Changing a nanobody against an LTD domain

A tryptophan in a loop near the end of the chain is the landmark of this site on an LTD domain-containing protein. Methionine, valine and phenylalanine follow it closely, and neighboring strands complete the surface. All structures and outcomes here come from a model's predictions, not from measurement.

Target: MRIIAALINPEGHDYGLESVTLLNTTPDSLDLDDWAIVDKNKKRAYLSGSIGAGETLRITLSGKDVQLSNKGGIITLLDRKGLKVDGVSYTKKEASRSGWTMVF

Starting nanobody: QVQLVETGGGLVQPGGSLRLSCTASGFTFSNYIMTWYRQAPGKQRELVAVIGGNDDRANYTDSVRGRFTISRDNTKNMVYLQMNSLKPEDTAVYYCNVLGMKSWGQGTQVTVSS

Co-folded model of the target and the binder:
């Protein structure tokens, strides 16, 4: 599993419109129950459902837990055991463009 | 209707190079993240490369990093994949797509064989 893109600074309301796109790099379908996206402030958005082999899944963030900082930050993916599977970082400059989905 | 047509595949020797092209129509091309995927016989389709819209930031799966280069020309609605130092394990049908779209074109066959 990898984090391949994020919409960090959506146009209009940031709350409820930020997203993270995941890629299943394994040959198997994966169950995402209890997996989590974590922001730089260690807040968690828990995932659910499944992602097929080689598929992408866009995770829309509600804004009630994880918020992607427009001042730069990190995004971490944890598996159901709380182990880090992937992490990406971005700068304030990279986050400054409204409406842009950033590639990692 | 979004339409994506892949061209430029062929037979090449190990160590050789190919350049794939993807022509896009039916949408505002510069707003979208574009991808190349590949599918080898008996394997799942896998992401190869991804390129951002207006900043052309790119990323690659580890197996092709340093050998493949994704690029785009927003004035021509084209995406390219320059493939250098090709290996037999790069043999696959290659597809371009918009990130997150689940429908696929026919792709273009790349065969790396001596």
């Amino acid at each position: 599993m990898r984090i391949i893109a994020a919409l960090i600074n959506p146009e209009g309301h940031d709350y409820g419109l930020e997203s993270v796109t995941l890629l299943n790099t394994t040959p198997d379908s994966l169950d995402l129950d209890d997996w989590a996206i974590v922001d730089k402030n260690k807040k968690r958005a828990y995932l659910s459902g499944s992602i097929g082999a080689g598929e992408t899944l866009r995770i829309t963030l509600s804004g009630k837990d994880v918020q992607l900082s427009n001042k730069g930050g990190i995004i971490t993916l944890l598996d159901r055991k709380g182990l880090k599977v992937d992490g990406v970082s971005y700068t304030k400059k990279e986050a400054s463009r409204s409406g842009w989905t950033m590639v990692f | 209707q979004v339409q994506l047509v892949e061209t430029g595949g062929g037979l090449v020797q190990p160590g050789g190079s190919l350049r794939l092209s993807c022509t896009a129509s039916g949408f505002t091309f510069s707003n979208y993240i574009m991808t190349w995927y590949r599918q080898a016989p008996g394997k799942q389709r896998e992401l190869v490369a991804v390129i951002g819209g207006n900043d052309d930031r790119a990323n690659y799966t580890d197996s092709v990093r340093g050998r493949f280069t994704i690029s785009r020309d927003n004035t021509k609605n084209m995406v390219y994949l320059q493939m250098n130092s090709l290996k037999p394990e790069d043999t696959a049908v290659y597809y371009c797509n918009v990130l997150g779209m689940k429908s696929w074109g026919q792709g273009t066959q790349v065969t790396v064989s001596s």

Numbering is sequential along each chain, not by an antibody scheme. Every change is in the nanobody and is made on the parent, the best design so far. At the start, CDR2 lies along target W100 to F104, CDR1's I33 touches target T101 and V103, and CDR3's L99 rests on target T21.

What happens in round 1, with I to P at position 33, N to A at 54, D to G at 55 and K to N at 102? Result: The score is essentially unchanged, so the parent stays. P33 still meets target T101 and V103, and A54 still meets target W100, but G55 loses that tryptophan. The pose shifts, and framework Y37 and L47 gain hydrogen bonds to target T56 and G54, perhaps balancing the loss.

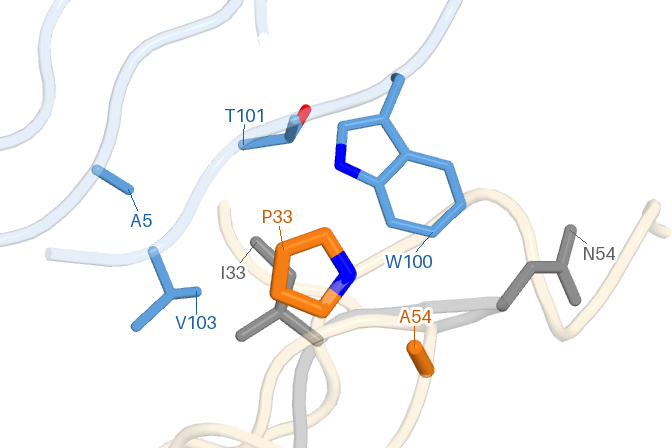
I to P at 33 and N to A at 54 near target W100, T101 and V103, with old side chains gray, new ones orange and the target blue. Here and below, any dashes link polar atoms that lie close in one sampled model; a bond that most other predictions lack is treated as absent in the text.

How does round 2 fare, with I to K at position 51, G to A at 52, A to Q at 58 and K to R at 102? Result: The calculation disfavors it. The three CDR2 positions previously grazed target V103, and K102 grazed target E55. The variant cannot be placed reliably, and no single change can be blamed.

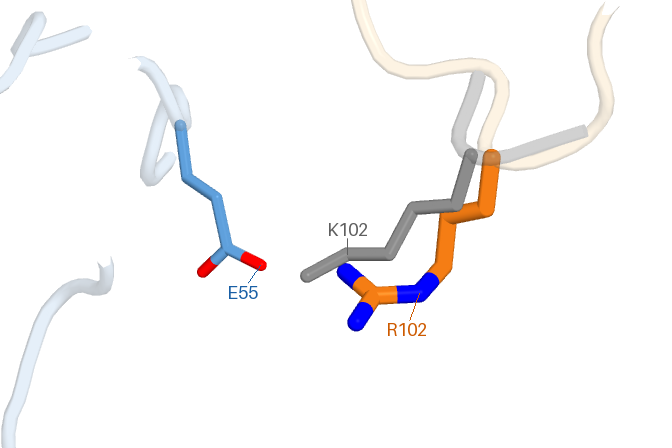
K to R at 102 near target E55, overlaid on the parent's pose.

What of round 3, with I to V at position 33, I to F at 51, G to R at 52 and L to P at 99? Result: It is expected to be a weaker binder. Its placement is uncertain. The changes alter the hydrophobic side chains against target T101, V103 and T21 while adding bulk to CDR2, and any of these could matter.

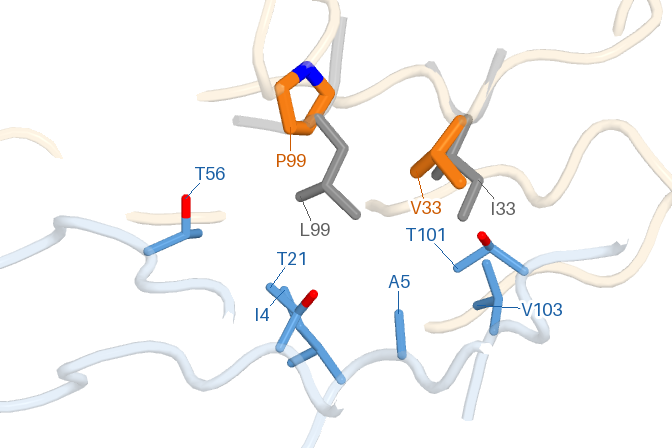
I to V at 33 and L to P at 99 near target T21, T101 and V103, overlaid on the parent's pose.

Round 4 brings Y to R at position 32 and G to D at 100. What follows? Result: The pair is superior by the score and becomes the parent. G100 only brushed target T56, whereas D100 hydrogen-bonds to it, a carboxylate being a natural partner for a threonine hydroxyl. Position 32 has no lasting contact either way. The new bond is a plausible cause, though neither change is tested alone.

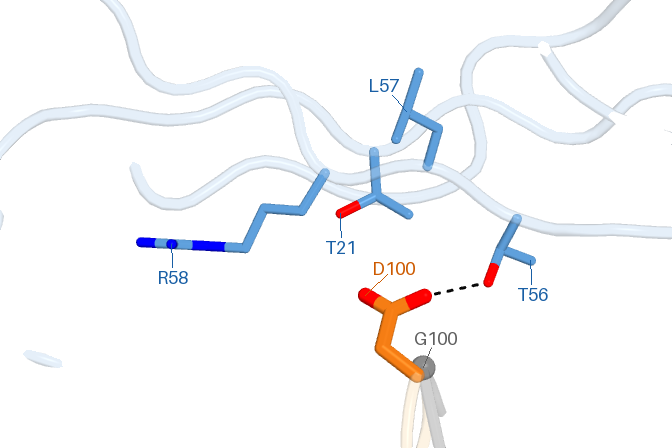
G to D at 100 beside target T21, T56 and R58.

What do N to Q at position 54 and N to E at 59 do in round 5? Result: They are predicted to weaken binding. In the parent, N54 lies against target W100, and N59 touches target F104 and hydrogen-bonds to its backbone. Longer side chains may fit poorly, but the model finds no dependable pose to show it.

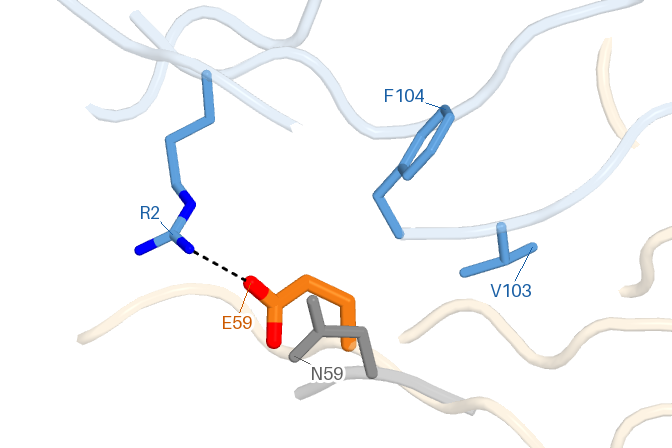
N to E at 59 near target R2, V103 and F104.

And round 6, with N to A at position 54 and D to L at 100? Result: It is far inferior by the score, with no trustworthy pose. Leucine cannot make the hydrogen bond from D100 to target T56. Since A54 was part of a neutral set in round 1, suspicion falls more on position 100.

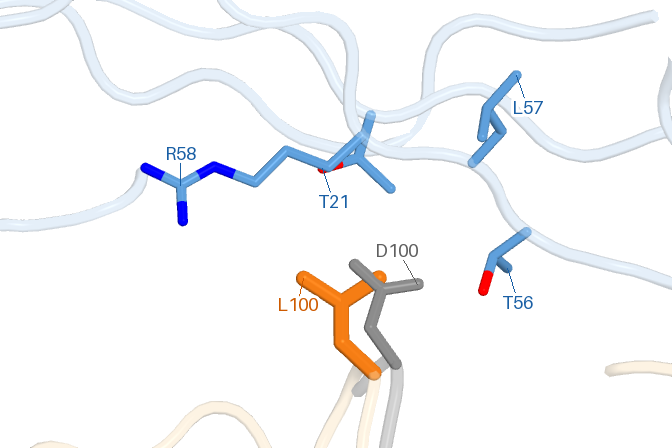
D to L at 100 near target T21, T56 and R58.

What does G to I at position 52 do alone in round 7? Result: The calculation strongly disfavors it. G52 in CDR2 sits just within reach of target V103, and the variant has no settled placement. A branched side chain may lack room, or the loop may need glycine's backbone freedom.

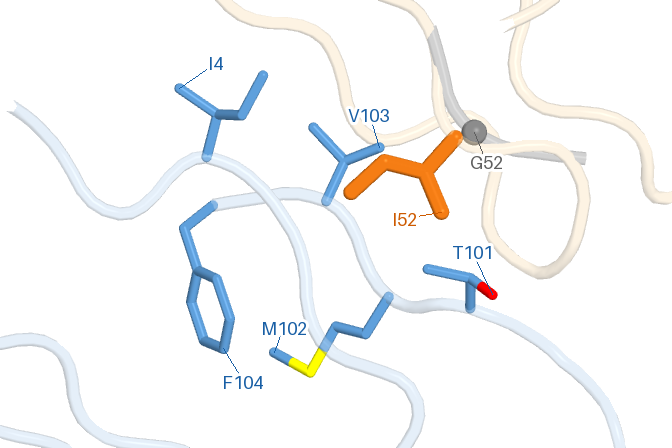
G to I at 52 near target T101 to F104, overlaid on the parent's pose.

How about G to Y at position 52 in round 8? Result: A much weaker binder is expected. A flat ring beside target V103 also leaves the pose unresolved, so branching alone seems not to be the problem.

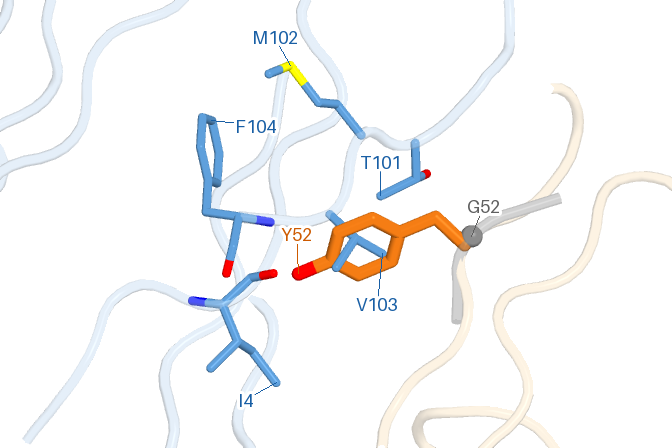
G to Y at 52 near target T101 to F104, overlaid on the parent's pose.

What comes of round 9, with I to A at position 33, G to P at 53, N to M at 59 and K to N at 102? Result: The set is predicted to strengthen binding greatly and becomes the parent. A33 keeps target T101 but releases V103. P53 lies against target W100 and T101, where glycine had no regular partner. M59 trades asparagine's contacts with target F104 for target R2, I4 and L23, a largely greasy patch suited to methionine. Position 102 stays out of contact.

Elsewhere, the nanobody's N31 gains a backbone hydrogen bond with target T101, and its Q44 reaches target G52. Framework Y37 now bonds to target T56, while D100 loses that partner and settles by target T21 and R58. The added nonpolar contact probably helps, but the four changes share the credit.

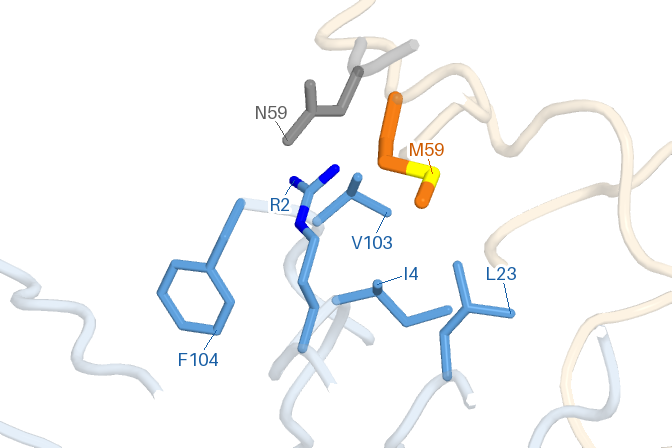
N to M at 59 among target R2, I4, L23 and F104.

Round 10 combines I to F at position 51, G to Y at 52, M to Y at 59 and D to S at 100. How does it do? Result: It is heavily disfavored by the calculation and cannot be placed with confidence. It replaces M59 on the greasy patch and D100, which hydrogen-bonds to target T21. Y52 was already very costly on an earlier parent and may be enough to explain this.

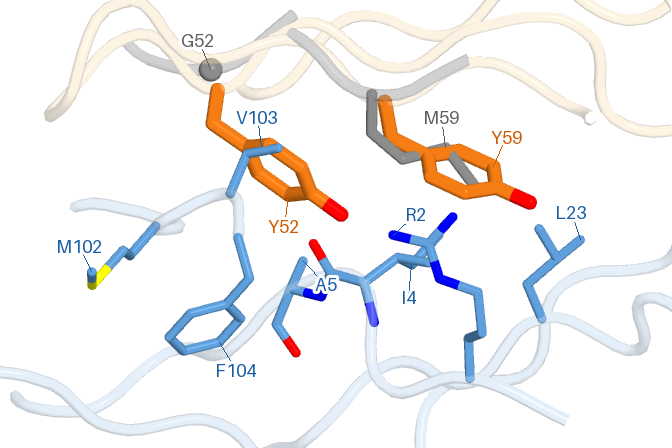
M to Y at 59 and G to Y at 52 near target I4, L23 and V103, overlaid on the parent's pose.

What about S to R at position 30 in round 11? Result: The variant is expected to be a stronger binder and is carried forward. S30 in CDR1 skimmed target W100, while R30 has no persistent partner. The nanobody's R57 even loses its salt bridge to target E94 and its hydrogen bond to the target V103 backbone. The contacts do not explain the gain.

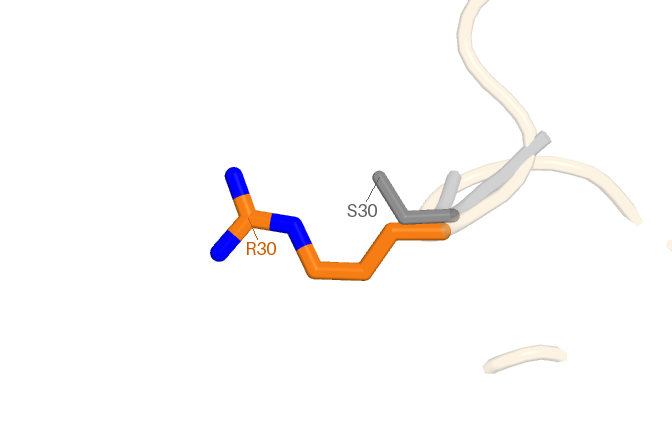
S to R at 30, with no target residue close enough to draw.

What is the effect of L to A at position 99 in round 12? Result: Predicted binding weakens sharply, and the pose becomes uncertain. Leucine rests against target T21, and alanine's lone methyl probably cannot fill that space.

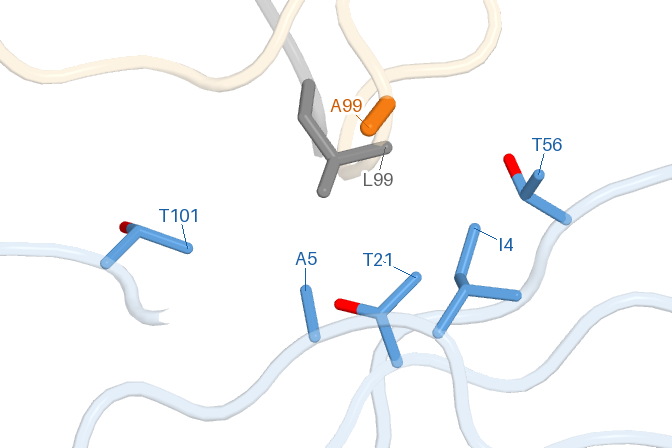
L to A at 99 near target I4, A5 and T21.

How does M to H at position 101 fare in round 13? Result: It is inferior by the score. This CDR3 methionine has no stable target contact, and histidine merely grazes target Y15, so the contacts give no clear reason.

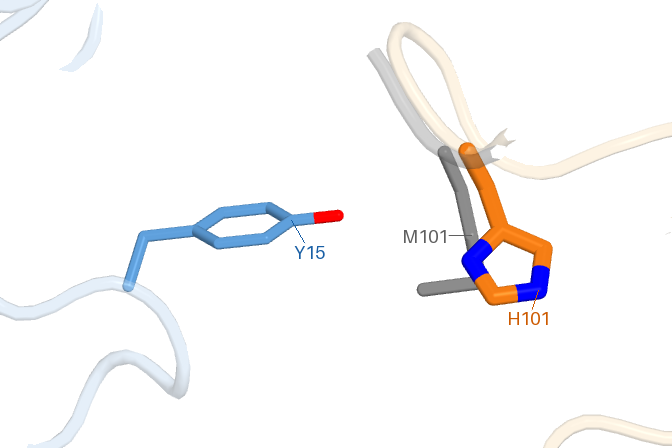
M to H at 101 near target Y15.

And D to E at position 56 in round 14? Result: The calculation disfavors it. Neither acid holds a target contact. The nanobody's R57 regains its salt bridge to target E94, but its N54 loses target M102 and a hydrogen bond to the target V103 backbone. The extra methylene may unsettle CDR2.

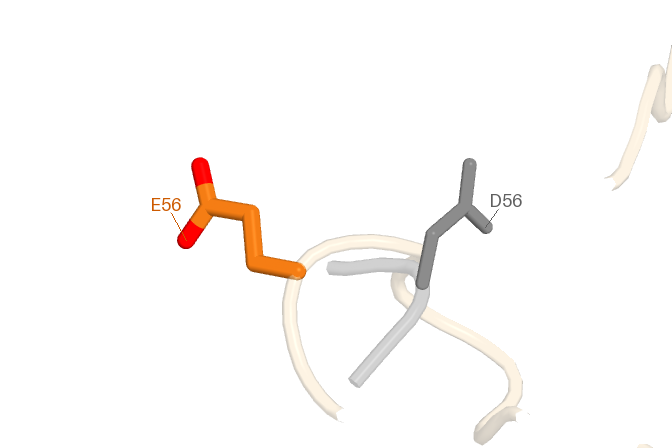
D to E at 56, with no target residue close enough to draw.

What does round 15 show for G to V at position 52? Result: It is predicted to weaken binding severely, leaving no reliable pose. Valine follows isoleucine and tyrosine, which suggests that this spot beside target V103 tolerates little side chain.

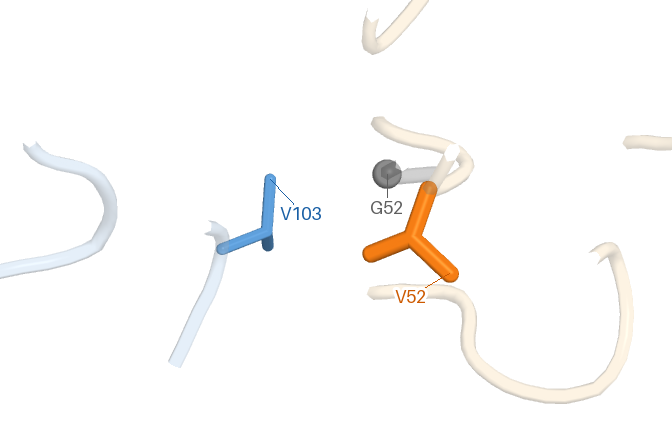
G to V at 52 beside target V103, overlaid on the parent's pose.

What happens with R to K at position 57 and M to H at 101 in round 16? Result: The score is about level, and the parent remains. K57 keeps arginine's contact with target F104 but not with V103. H101 again brushes target Y15, and the nanobody's R32 gains a hydrogen bond to target H13. Since H101 alone was disfavored, lysine may be offsetting it.

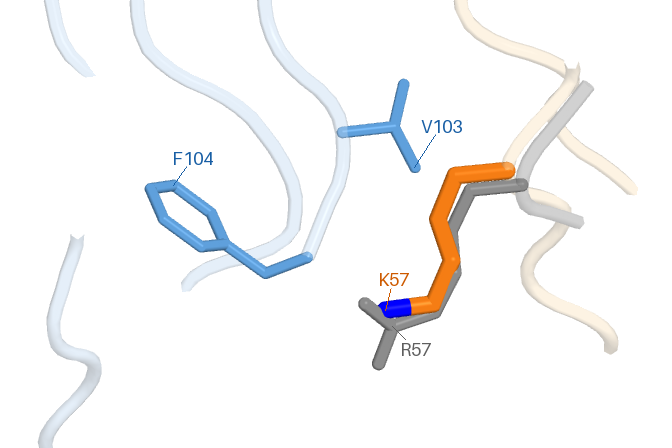
R to K at 57 near target V103 and F104.

How do N to A at position 54 and D to E at 56 fare in round 17? Result: A weaker binder is expected. A54 touches target W100, giving up asparagine's contact with target M102 and its hydrogen bond to the target V103 backbone. E56 still has no partner. It was disfavored alone, so alanine's share is unclear.

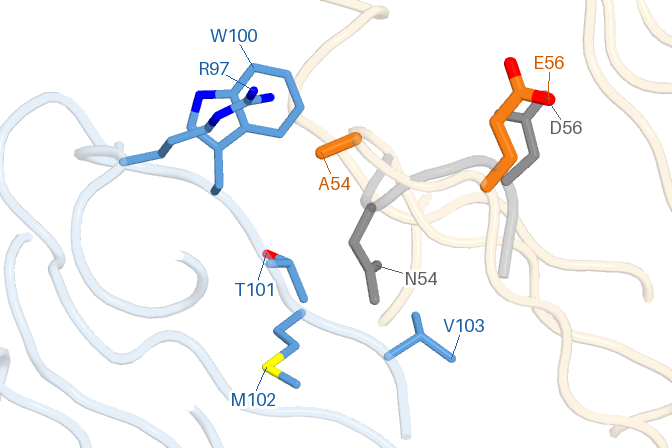
N to A at 54 and D to E at 56 near target W100, M102 and V103.

What of round 18, with A to W at position 33, R to V at 57, M to Q at 59 and D to Y at 100? Result: It is far inferior by the score, with no credible placement. All four positions touch the target in the parent. Tryptophan may crowd target T101, valine shortens the reach to target F104, glutamine brings polarity to the greasy patch, and tyrosine removes the acid beside target R58. Their effects cannot be separated.

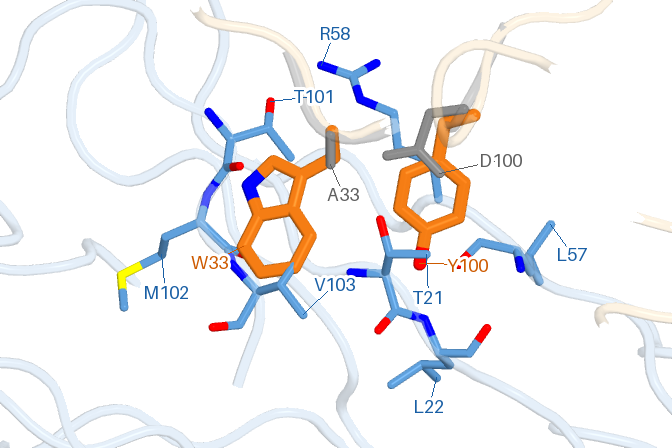
D to Y at 100 and A to W at 33 near target T21, R58 and T101, overlaid on the parent's pose.

The best design is that of round 11, which also carries the changes from rounds 4 and 9. It is far superior to the start by the score, and its predicted interface is confident.

Final nanobody: QVQLVETGGGLVQPGGSLRLSCTASGFTFRNRAMTWYRQAPGKQRELVAVIGPNDDRAMYTDSVRGRFTISRDNTKNMVYLQMNSLKPEDTAVYYCNVLDMNSWGQGTQVTVSS

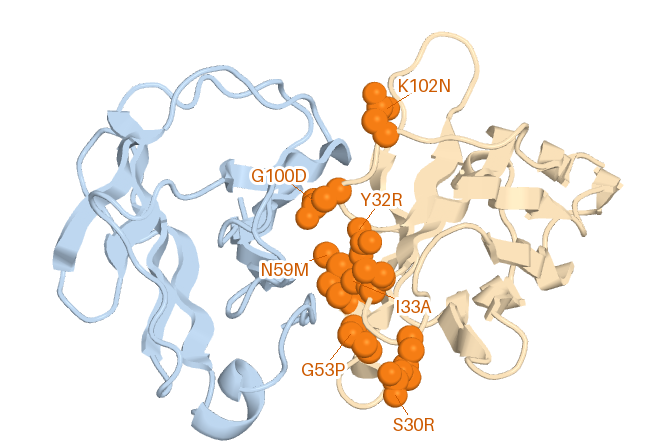
The final complex, with the target pale blue, the nanobody pale orange and side chains that differ from the start as orange spheres.

So what does this target want? Along target W100 to F104, the predictions favor a close-fitting nanobody with compact A33 and P53, V50 against target V103, N31 and N54 hydrogen-bonding to the target backbone, and a long basic side chain at 57. On the strands, they favor nonpolar M59 over target I4 and L23, leucine at 99 against target T21, and aspartate at 100 near target T21 and R58. Framework Y37 and L47 add hydrogen bonds to target T56 and G54. Of these, only L99 is tested by a single change. Arginine at 30 is also favored, for no visible reason.

The predictions argue most strongly against replacing glycine at 52 with a bulky residue or trimming L99 to alanine. They also disfavor E56 and, on its own, H101, so positions with little target contact cannot be assumed free to change.